Side-chain edits to a minibinder against a Desulfosarcina DsbA-like protein

The target was a DsbA-like thioredoxin domain-containing protein from Desulfosarcina, and the sequence used may represent a single domain. The binding site combined a helical surface with neighbouring loops. The starting binder was a 64-residue miniprotein with three helices.

Target sequence: MNSVVLTSDLPQGISQGGHPWIGATDPQITVIEYTDYQCFQCKKMHYYLRQLMAKYPDKIRLIHMHFPMDHAVNPIVRTPYHKGSGKLSLIALYAAIQGKFWEMNDFLFSLQQSKDTIEIKAIAAATGLNPKDLIAATQNAYLRRMLRADILSGINLGITGTPGYIVDGKLYLGTFPVEILSNLEGHTP

Starting binder: MEEKLKKDIEKAYEKIKKKDEKDGIPPSDEKDFKEVAKKEFRELLEAGLVTPDNILESLIEMFK

The two are predicted to dock like this:
Amino acid sequence: MNSVVLTSDLPQGISQGGHPWIGATDPQITVIEYTDYQCFQCKKMHYYLRQLMAKYPDKIRLIHMHFPMDHAVNPIVRTPYHKGSGKLSLIALYAAIQGKFWEMNDFLFSLQQSKDTIEIKAIAAATGLNPKDLIAATQNAYLRRMLRADILSGINLGITGTPGYIVDGKLYLGTFPVEILSNLEGHTP
Amino acid sequence: MEEKLKKDIEKAYEKIKKKDEKDGIPPSDEKDFKEVAKKEFRELLEAGLVTPDNILESLIEMFK
Repeated sequence: MNSVVLTSDLPQGISQGGHPWIGATDPQITVIEYTDYQCFQCKKMHYYLRQLMAKYPDKIRLIHMHFPMDHAVNPIVRTPYHKGSGKLSLIALYAAIQGKFWEMNDFLFSLQQSKDTIEIKAIAAATGLNPKDLIAATQNAYLRRMLRADILSGINLGITGTPGYIVDGKLYLGTFPVEILSNLEGHTP
Repeated sequence: MEEKLKKDIEKAYEKIKKKDEKDGIPPSDEKDFKEVAKKEFRELLEAGLVTPDNILESLIEMFK
């Protein structure tokens, strides 16, 4: 298994709306990423953004929003699809409360996406969180309300699938909009 | 057909890889892509969200 080395030296924090962010403290570009941990394109584009952020550490801030394409939690998903991605989002929300969001985010994206099973013991071991607390998080009413708020915010903005990006108030679906890079100060096209 | 799906997945991967390399995006692992593409397309087909006639186009749009 190849590990993708994601830089962990970037600043991290919580946005005014209570959402985890990573990257520049005074960014030129703020990217809101609506994501699903079982979405292959989400993983690919997230890794691409993290590499860009490592290259331009003072330019880009990434704000995470949950949008699991799991019919158990997401009303636009009408049939079983990405089963368990809602539970992964709840686990990540719990990790955020514990101050471990980006560690958990990176681990969850490292998991094999061709499988529907959720490996609680592996998640617990990787993050130092208690496995009973992780299981409880998937049933926690407060965390479920937080998840629902993220999902509804995405629906209200026109997110119909993942990944979804909001940059300067504009919606981009499926792929990070590379044309925005030409607007970065000091970037050569 | 399983053989058509396999061939279309391979074609989709190569097209996406070329586009990604042009855009400076590291290409995905081919084995991982094939496994996920196979699972995703079957799920979408069963849900009636894609058809066998548009496999290649659907895969490219889904994973571009």

On the target, the helical surface included Phe40, Lys43, Lys44, Met45 and Tyr48, while the loops presented Thr79, Tyr81, His82 and the stretch from Gln112 to Asp116. The binder's second helix ran from target Phe40 to these loops, and the loop preceding it lay against the helical surface. Each round edited the best design so far, called the template, and was judged against it. All structures and binding changes described here were computed, and none was observed experimentally.

Round 1. The binder received Ile25Val and Lys64Gln together. Ile25, in the first loop, had rested against target Met45 and Tyr48, and the terminal Lys64 had formed a backbone hydrogen bond with target Gln41. According to the prediction, the variant bound about as well as the template, which was retained. Val25 kept only Tyr48, Gln64 merely grazed Gln41, and binder Glu40 lost its packing against target Tyr81. Binder Pro26 now met Tyr48, which may have offset the shorter side chain at position 25.

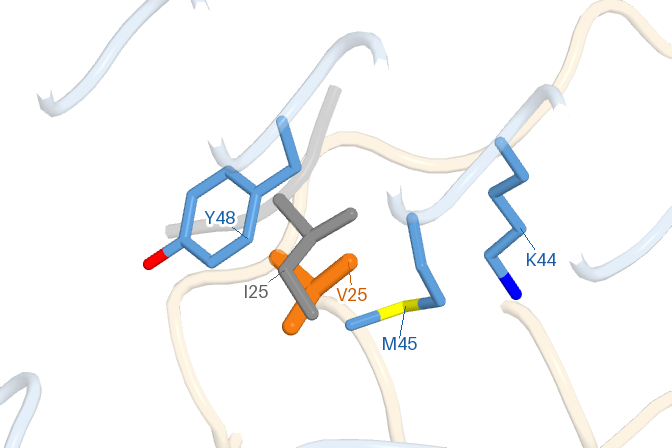
Binder edit Ile25Val near target Lys44, Met45 and Tyr48, with the old side chain in gray, the new one in orange and target residues in blue. In every panel, a dashed line is a polar contact in that particular model; the text goes by what most predictions agree on, which may be fewer bonds.

Round 2. Leu44Phe altered a residue in the binder's second helix that had leaned on target Tyr81. Per the model, the edit probably enhanced recognition of the target, and the variant became the template. Phe44 also lay against Tyr81, and binder Pro26 gained contact with target Tyr48. An aromatic ring offers a broader, flatter face than leucine and plausibly suited the tyrosine better.

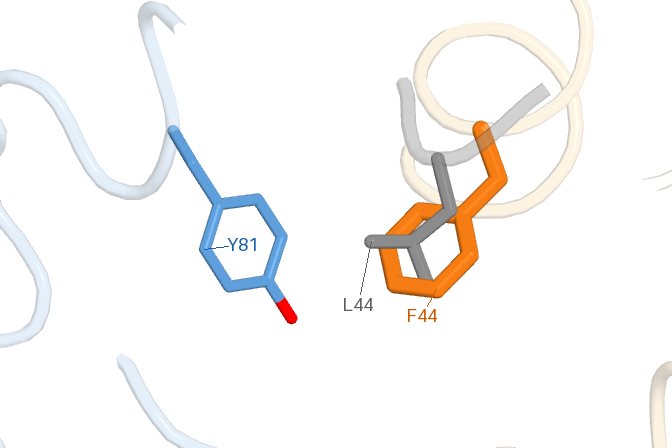
Binder edit Leu44Phe beside target Tyr81.

Round 3. Glu43Ile replaced a second-helix glutamate that had sat close to the similarly charged target Asp116. For this variant, the predicted affinity improved, and the edit was carried forward. Ile43 settled against target Tyr81. The edit probably both relieved a charge repulsion and added nonpolar surface around the tyrosine ring.

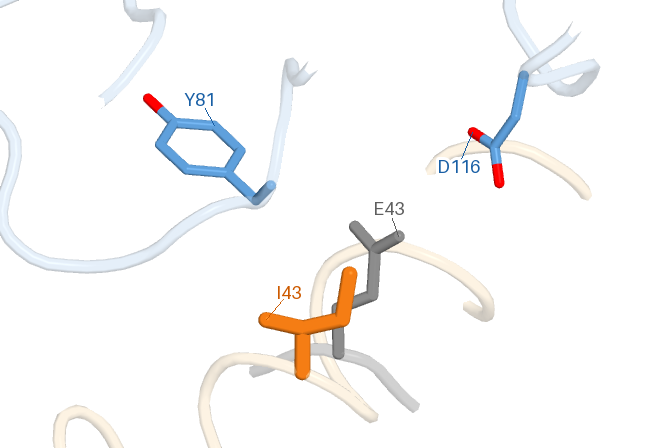
Binder edit Glu43Ile with target Tyr81 and Asp116.

Round 4. Leu49Glu changed a residue in the loop after the binder's second helix, where leucine had been in contact with target Thr79. The variant was predicted to bind better than the template and replaced it. Glu49 formed a hydrogen bond with Thr79, while binder Phe44 extended its contact to the same residue. Threonine carries both a hydroxyl and a methyl group, so a polar partner alongside a nonpolar one may have matched it more fully.

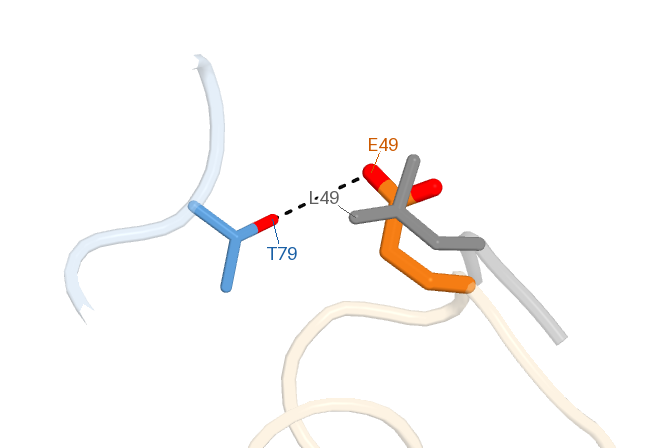
Binder edit Leu49Glu next to target Thr79.

Round 5. Glu40Lys reversed the charge of a second-helix residue that had lain against target Tyr81 and hydrogen-bonded to target His82. In the model, the edit severely impaired recognition, and it was discarded. Lys40 still reached Tyr81 but made no bond to His82. Binder Val36 also lost target Gln113, and binder Lys39 no longer nestled against target Ser114. Lysine cannot accept a hydrogen bond as a carboxylate does, and losing that link probably loosened the neighbouring part of the helix.

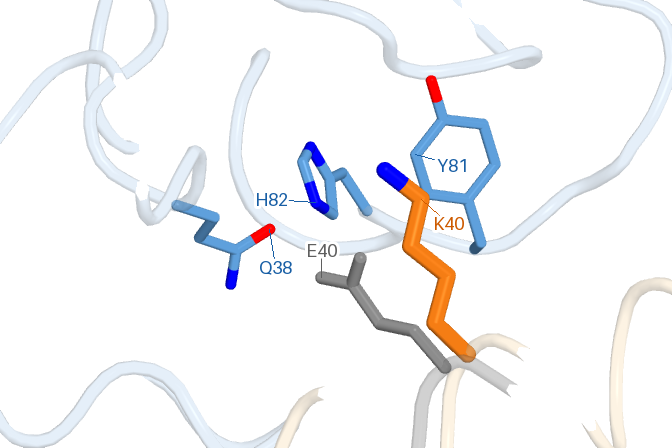
Binder edit Glu40Lys among target Gln38, Tyr81 and His82.

Round 6. Glu40Phe put an aromatic ring in place of the same glutamate, the partner of target Tyr81 and His82. The computed affinity declined sharply, and the template was unchanged. The variant could not be placed reliably on the target, so no new contacts could be assigned. Phenylalanine cannot reproduce the hydrogen bond to His82, and its bulk may also have fitted poorly.

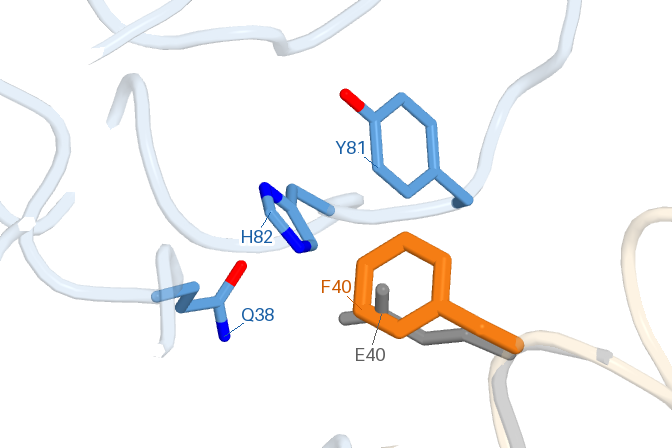
Binder edit Glu40Phe, overlaid on the template's pose, with target Gln38, Tyr81 and His82.

Round 7. Lys39His was combined with Lys64Glu. Lys39, in the binder's second helix, had lain along target Ser114, hydrogen-bonded to its backbone and formed a salt bridge with target Asp116. Lys64 had only brushed target Gln41, Gly174 and Thr175. According to the prediction, the variant bound worse than the template, and it was set aside. His39 made a hydrogen bond to Asp116 but lost Ser114, Glu64 stayed peripheral, and binder Asp32 gained contact with target Phe40. Exchanging a long, charged lysine for a shorter, largely neutral histidine was the likelier cause, although the edits were not separated.

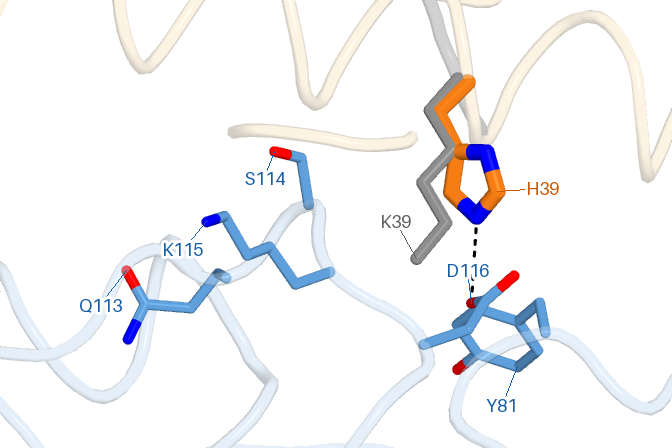
Binder edit Lys39His near target Gln113, Ser114, Lys115 and Asp116.

Round 8. Pro26Met replaced a proline in the binder's first loop that, in this template, made only glancing contact with target Lys44, Tyr48 and Gln51. Per the model, the edit probably impaired recognition, and it was not kept. Met26 reached target Asn2. Binder Asp32 gained contacts with target Phe40, Gln112 and the Gln113 backbone, while binder Glu35 lost its hydrogen bond to Gln112. These mixed changes did not clearly explain the result, but proline's rigidity may have helped to shape the loop.

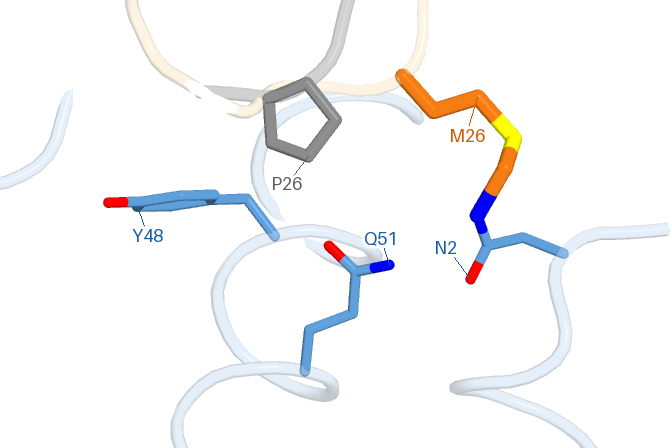
Binder edit Pro26Met with target Asn2, Tyr48 and Gln51.

Round 9. Ile25Asn introduced a polar amide where the binder's isoleucine had been tucked against target Lys44, Met45 and Tyr48. The predicted affinity fell steeply, and the template stood. Asn25 lay against target Thr175 instead, and binder Pro26 took over contact with Lys44 and Met45. Binder Asp23 lost target Val178, and binder Glu35 lost a hydrogen bond to target Ser114. Since valine had been tolerated in round 1, this largely nonpolar patch appeared to need a hydrophobic partner more than one of an exact size.

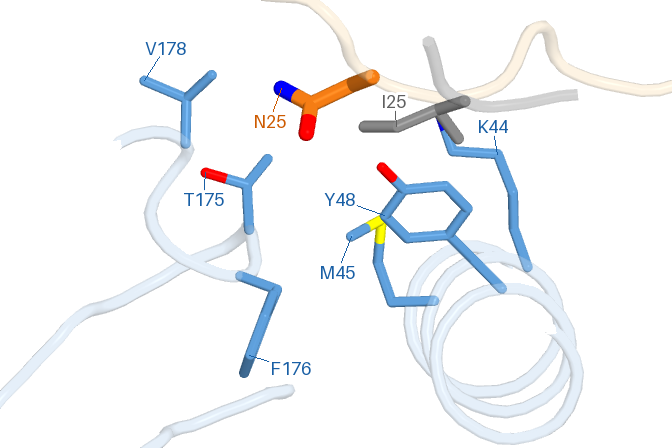
Binder edit Ile25Asn with target Lys44, Met45, Tyr48 and Thr175.

Round 10. Phe44Ile removed the binder ring that had spanned target Thr79 and Tyr81. The variant was predicted to bind worse than the template and was dropped. Ile44 made no persistent contact with the target, although binder Glu40 gained packing against target His82. With both leucine and isoleucine trailing phenylalanine, the position seemed to reward reach and ring surface beyond simple hydrophobicity.

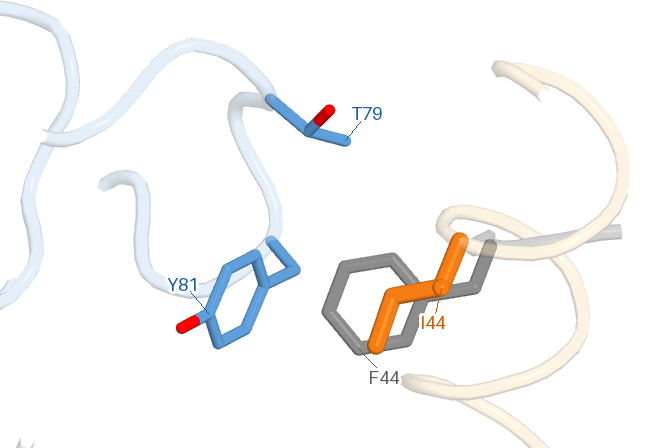
Binder edit Phe44Ile beside target Thr79 and Tyr81.

Round 11. Glu40Ser shortened the binder side chain that had engaged target Tyr81 and His82. In the model, recognition was strongly impaired, and the edit was not adopted. No dependable binding arrangement emerged. Serine can form hydrogen bonds, but it is uncharged and was probably too short to reach His82 or cover Tyr81.

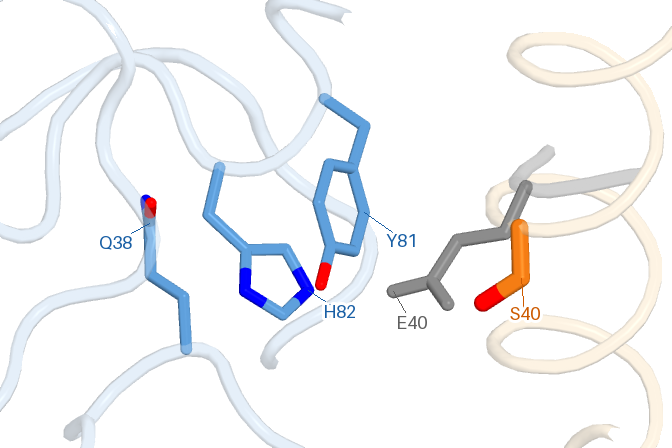
Binder edit Glu40Ser, superimposed on the template's pose, with target Gln38, Tyr81 and His82.

Round 12. Ile25Pro and Ser28Arg were made together in the binder's first loop. Ile25 had contacted target Lys44, Met45 and Tyr48, and Ser28 had rested on target Phe40. The computed affinity dropped greatly, so the template remained in place. The variant's position on the target was uncertain. Proline may have distorted the loop, or arginine may have brought bulk and positive charge too near target Lys43 and Lys44, but neither edit could be singled out.

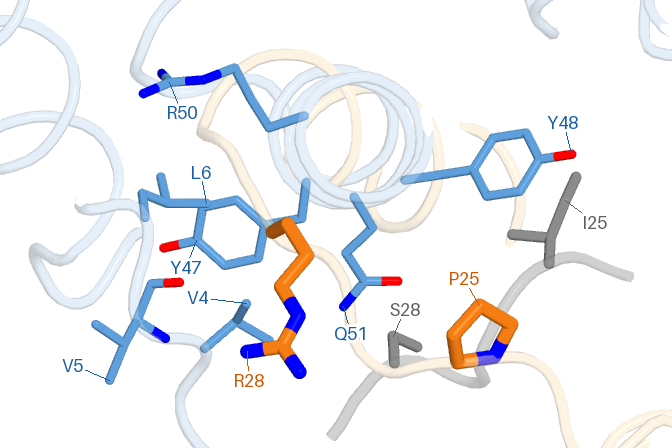
Binder edits Ile25Pro and Ser28Arg, laid onto the template's pose, with target Val4, Val5, Leu6, Tyr47, Tyr48, Arg50 and Gln51.

Round 13. Asp32Asn was paired with Lys64Glu. Asp32, in the binder's second helix, had lightly touched target Phe40 and Lys43, and Lys64 had been at the fringe of target Gln41, Gly174 and Thr175. According to the prediction, the variant bound much like the template, which was kept. Asn32 lay against Phe40 and hydrogen-bonded to target Gln113, including its backbone, while Glu64 only skimmed Gln41. Binder Glu35 lost its bond to target Gln112, so gains and losses may have cancelled. The result also pointed to Lys39His as the costlier edit in round 7, without proving it.

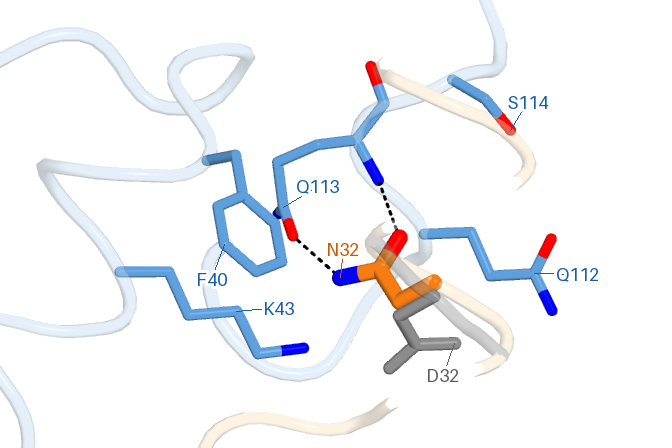
Binder edit Asp32Asn among target Phe40, Lys43, Gln112, Gln113 and Ser114.

Round 14. The binder received Ser28Gly and Ser58Thr. Ser28, in the first loop, had sat against target Phe40, whereas Ser58, in the third helix, had no lasting target contact. Per the model, the pair probably enhanced recognition, and both edits entered the template. Gly28 only grazed target Phe40 and Lys44, and Thr58 remained off the interface. Binder Asp32 now met Phe40 and formed a salt bridge with target Lys43, although binder Val36 lost Phe40 and binder Glu35 lost its bond to target Ser114. Glycine may have let the loop relax and bring Asp32 closer, but neither edit was tested alone.

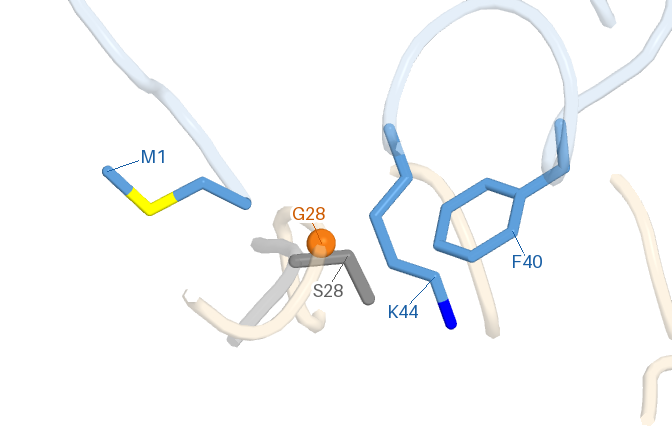
Binder edit Ser28Gly near target Met1, Phe40 and Lys44.

Round 15. Glu40Gln exchanged the binder's carboxylate for an amide of similar size at the contact with target Tyr81 and His82. The predicted affinity declined drastically, and the edit was rejected. The binder adopted a different pose, with Gln40 against target Ile97. Because glutamine preserves glutamate's length, this result, together with those for lysine, phenylalanine and serine, suggested that the negative charge itself helped to hold the binder at His82.

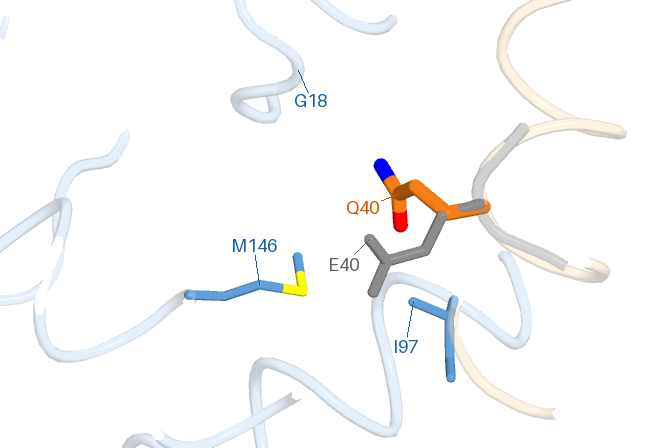
Binder edit Glu40Gln, with the template laid onto the variant's pose, near target Gly18, Ile97 and Met146.

Round 16. Asp29Leu replaced an aspartate in the binder's first loop that had contacted target Met1. The variant was predicted to bind far worse than the template and was not retained. It had no well-defined placement on the target, and the lone contact with Met1 did not explain so large an effect. Aspartates just before a helix often stabilise its first turn, a role that leucine could not have filled.

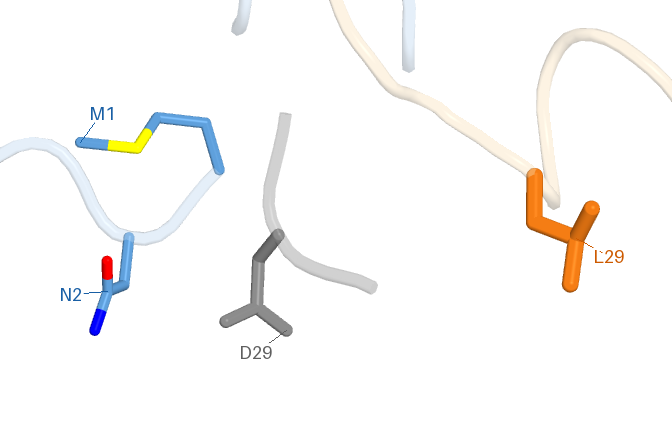
Binder edit Asp29Leu, overlaid on the template's pose, with target Met1 and Asn2.

The best design was the template from round 14, carrying Ser28Gly, Glu43Ile, Leu44Phe, Leu49Glu and Ser58Thr. It was predicted to bind far better than the starting binder, with a confidently modelled interface.

Final binder: MEEKLKKDIEKAYEKIKKKDEKDGIPPGDEKDFKEVAKKEFRIFLEAGEVTPDNILETLIEMFK

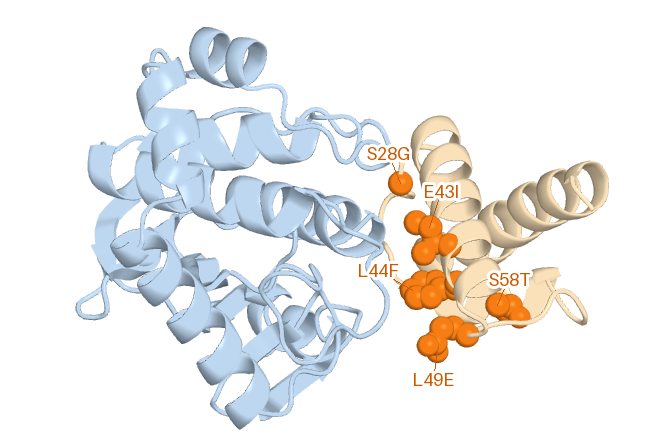
The final complex, with the target in pale blue, the binder in pale orange and side chains that differ from the start as orange spheres.

Overall, the predictions favored a binder whose second helix gripped the target loop bearing Thr79, Tyr81 and His82. They called for glutamate at binder position 40 to bond with His82, a nonpolar residue at 43 and an aromatic one at 44 to cover Tyr81, and a hydrogen-bond acceptor at 49 for Thr79. A lysine at binder position 39 appeared to suit target Ser114 and Asp116.

On the helical surface, the predictions favored a branched hydrophobic residue at binder position 25 against target Met45 and Tyr48, in a loop that kept Pro26 and Asp29. Gly28 was favored in combination with Thr58. Binder Asp32, Phe33 and Phe63 surrounded target Phe40, and binder Asp32 and Asp20 paired with target Lys43 and Lys44, respectively. Of these binder residues, only Asp32 was edited, and it tolerated asparagine in a paired edit, while binder position 64 seemed permissive. The changes to avoid, on this computed evidence, were any tested replacement of binder Glu40, an acidic side chain facing target Asp116, an aliphatic residue at binder position 44, a polar one at 25, and edits likely to reshape the first loop, such as Pro26Met, Asp29Leu or Ile25Pro with Ser28Arg.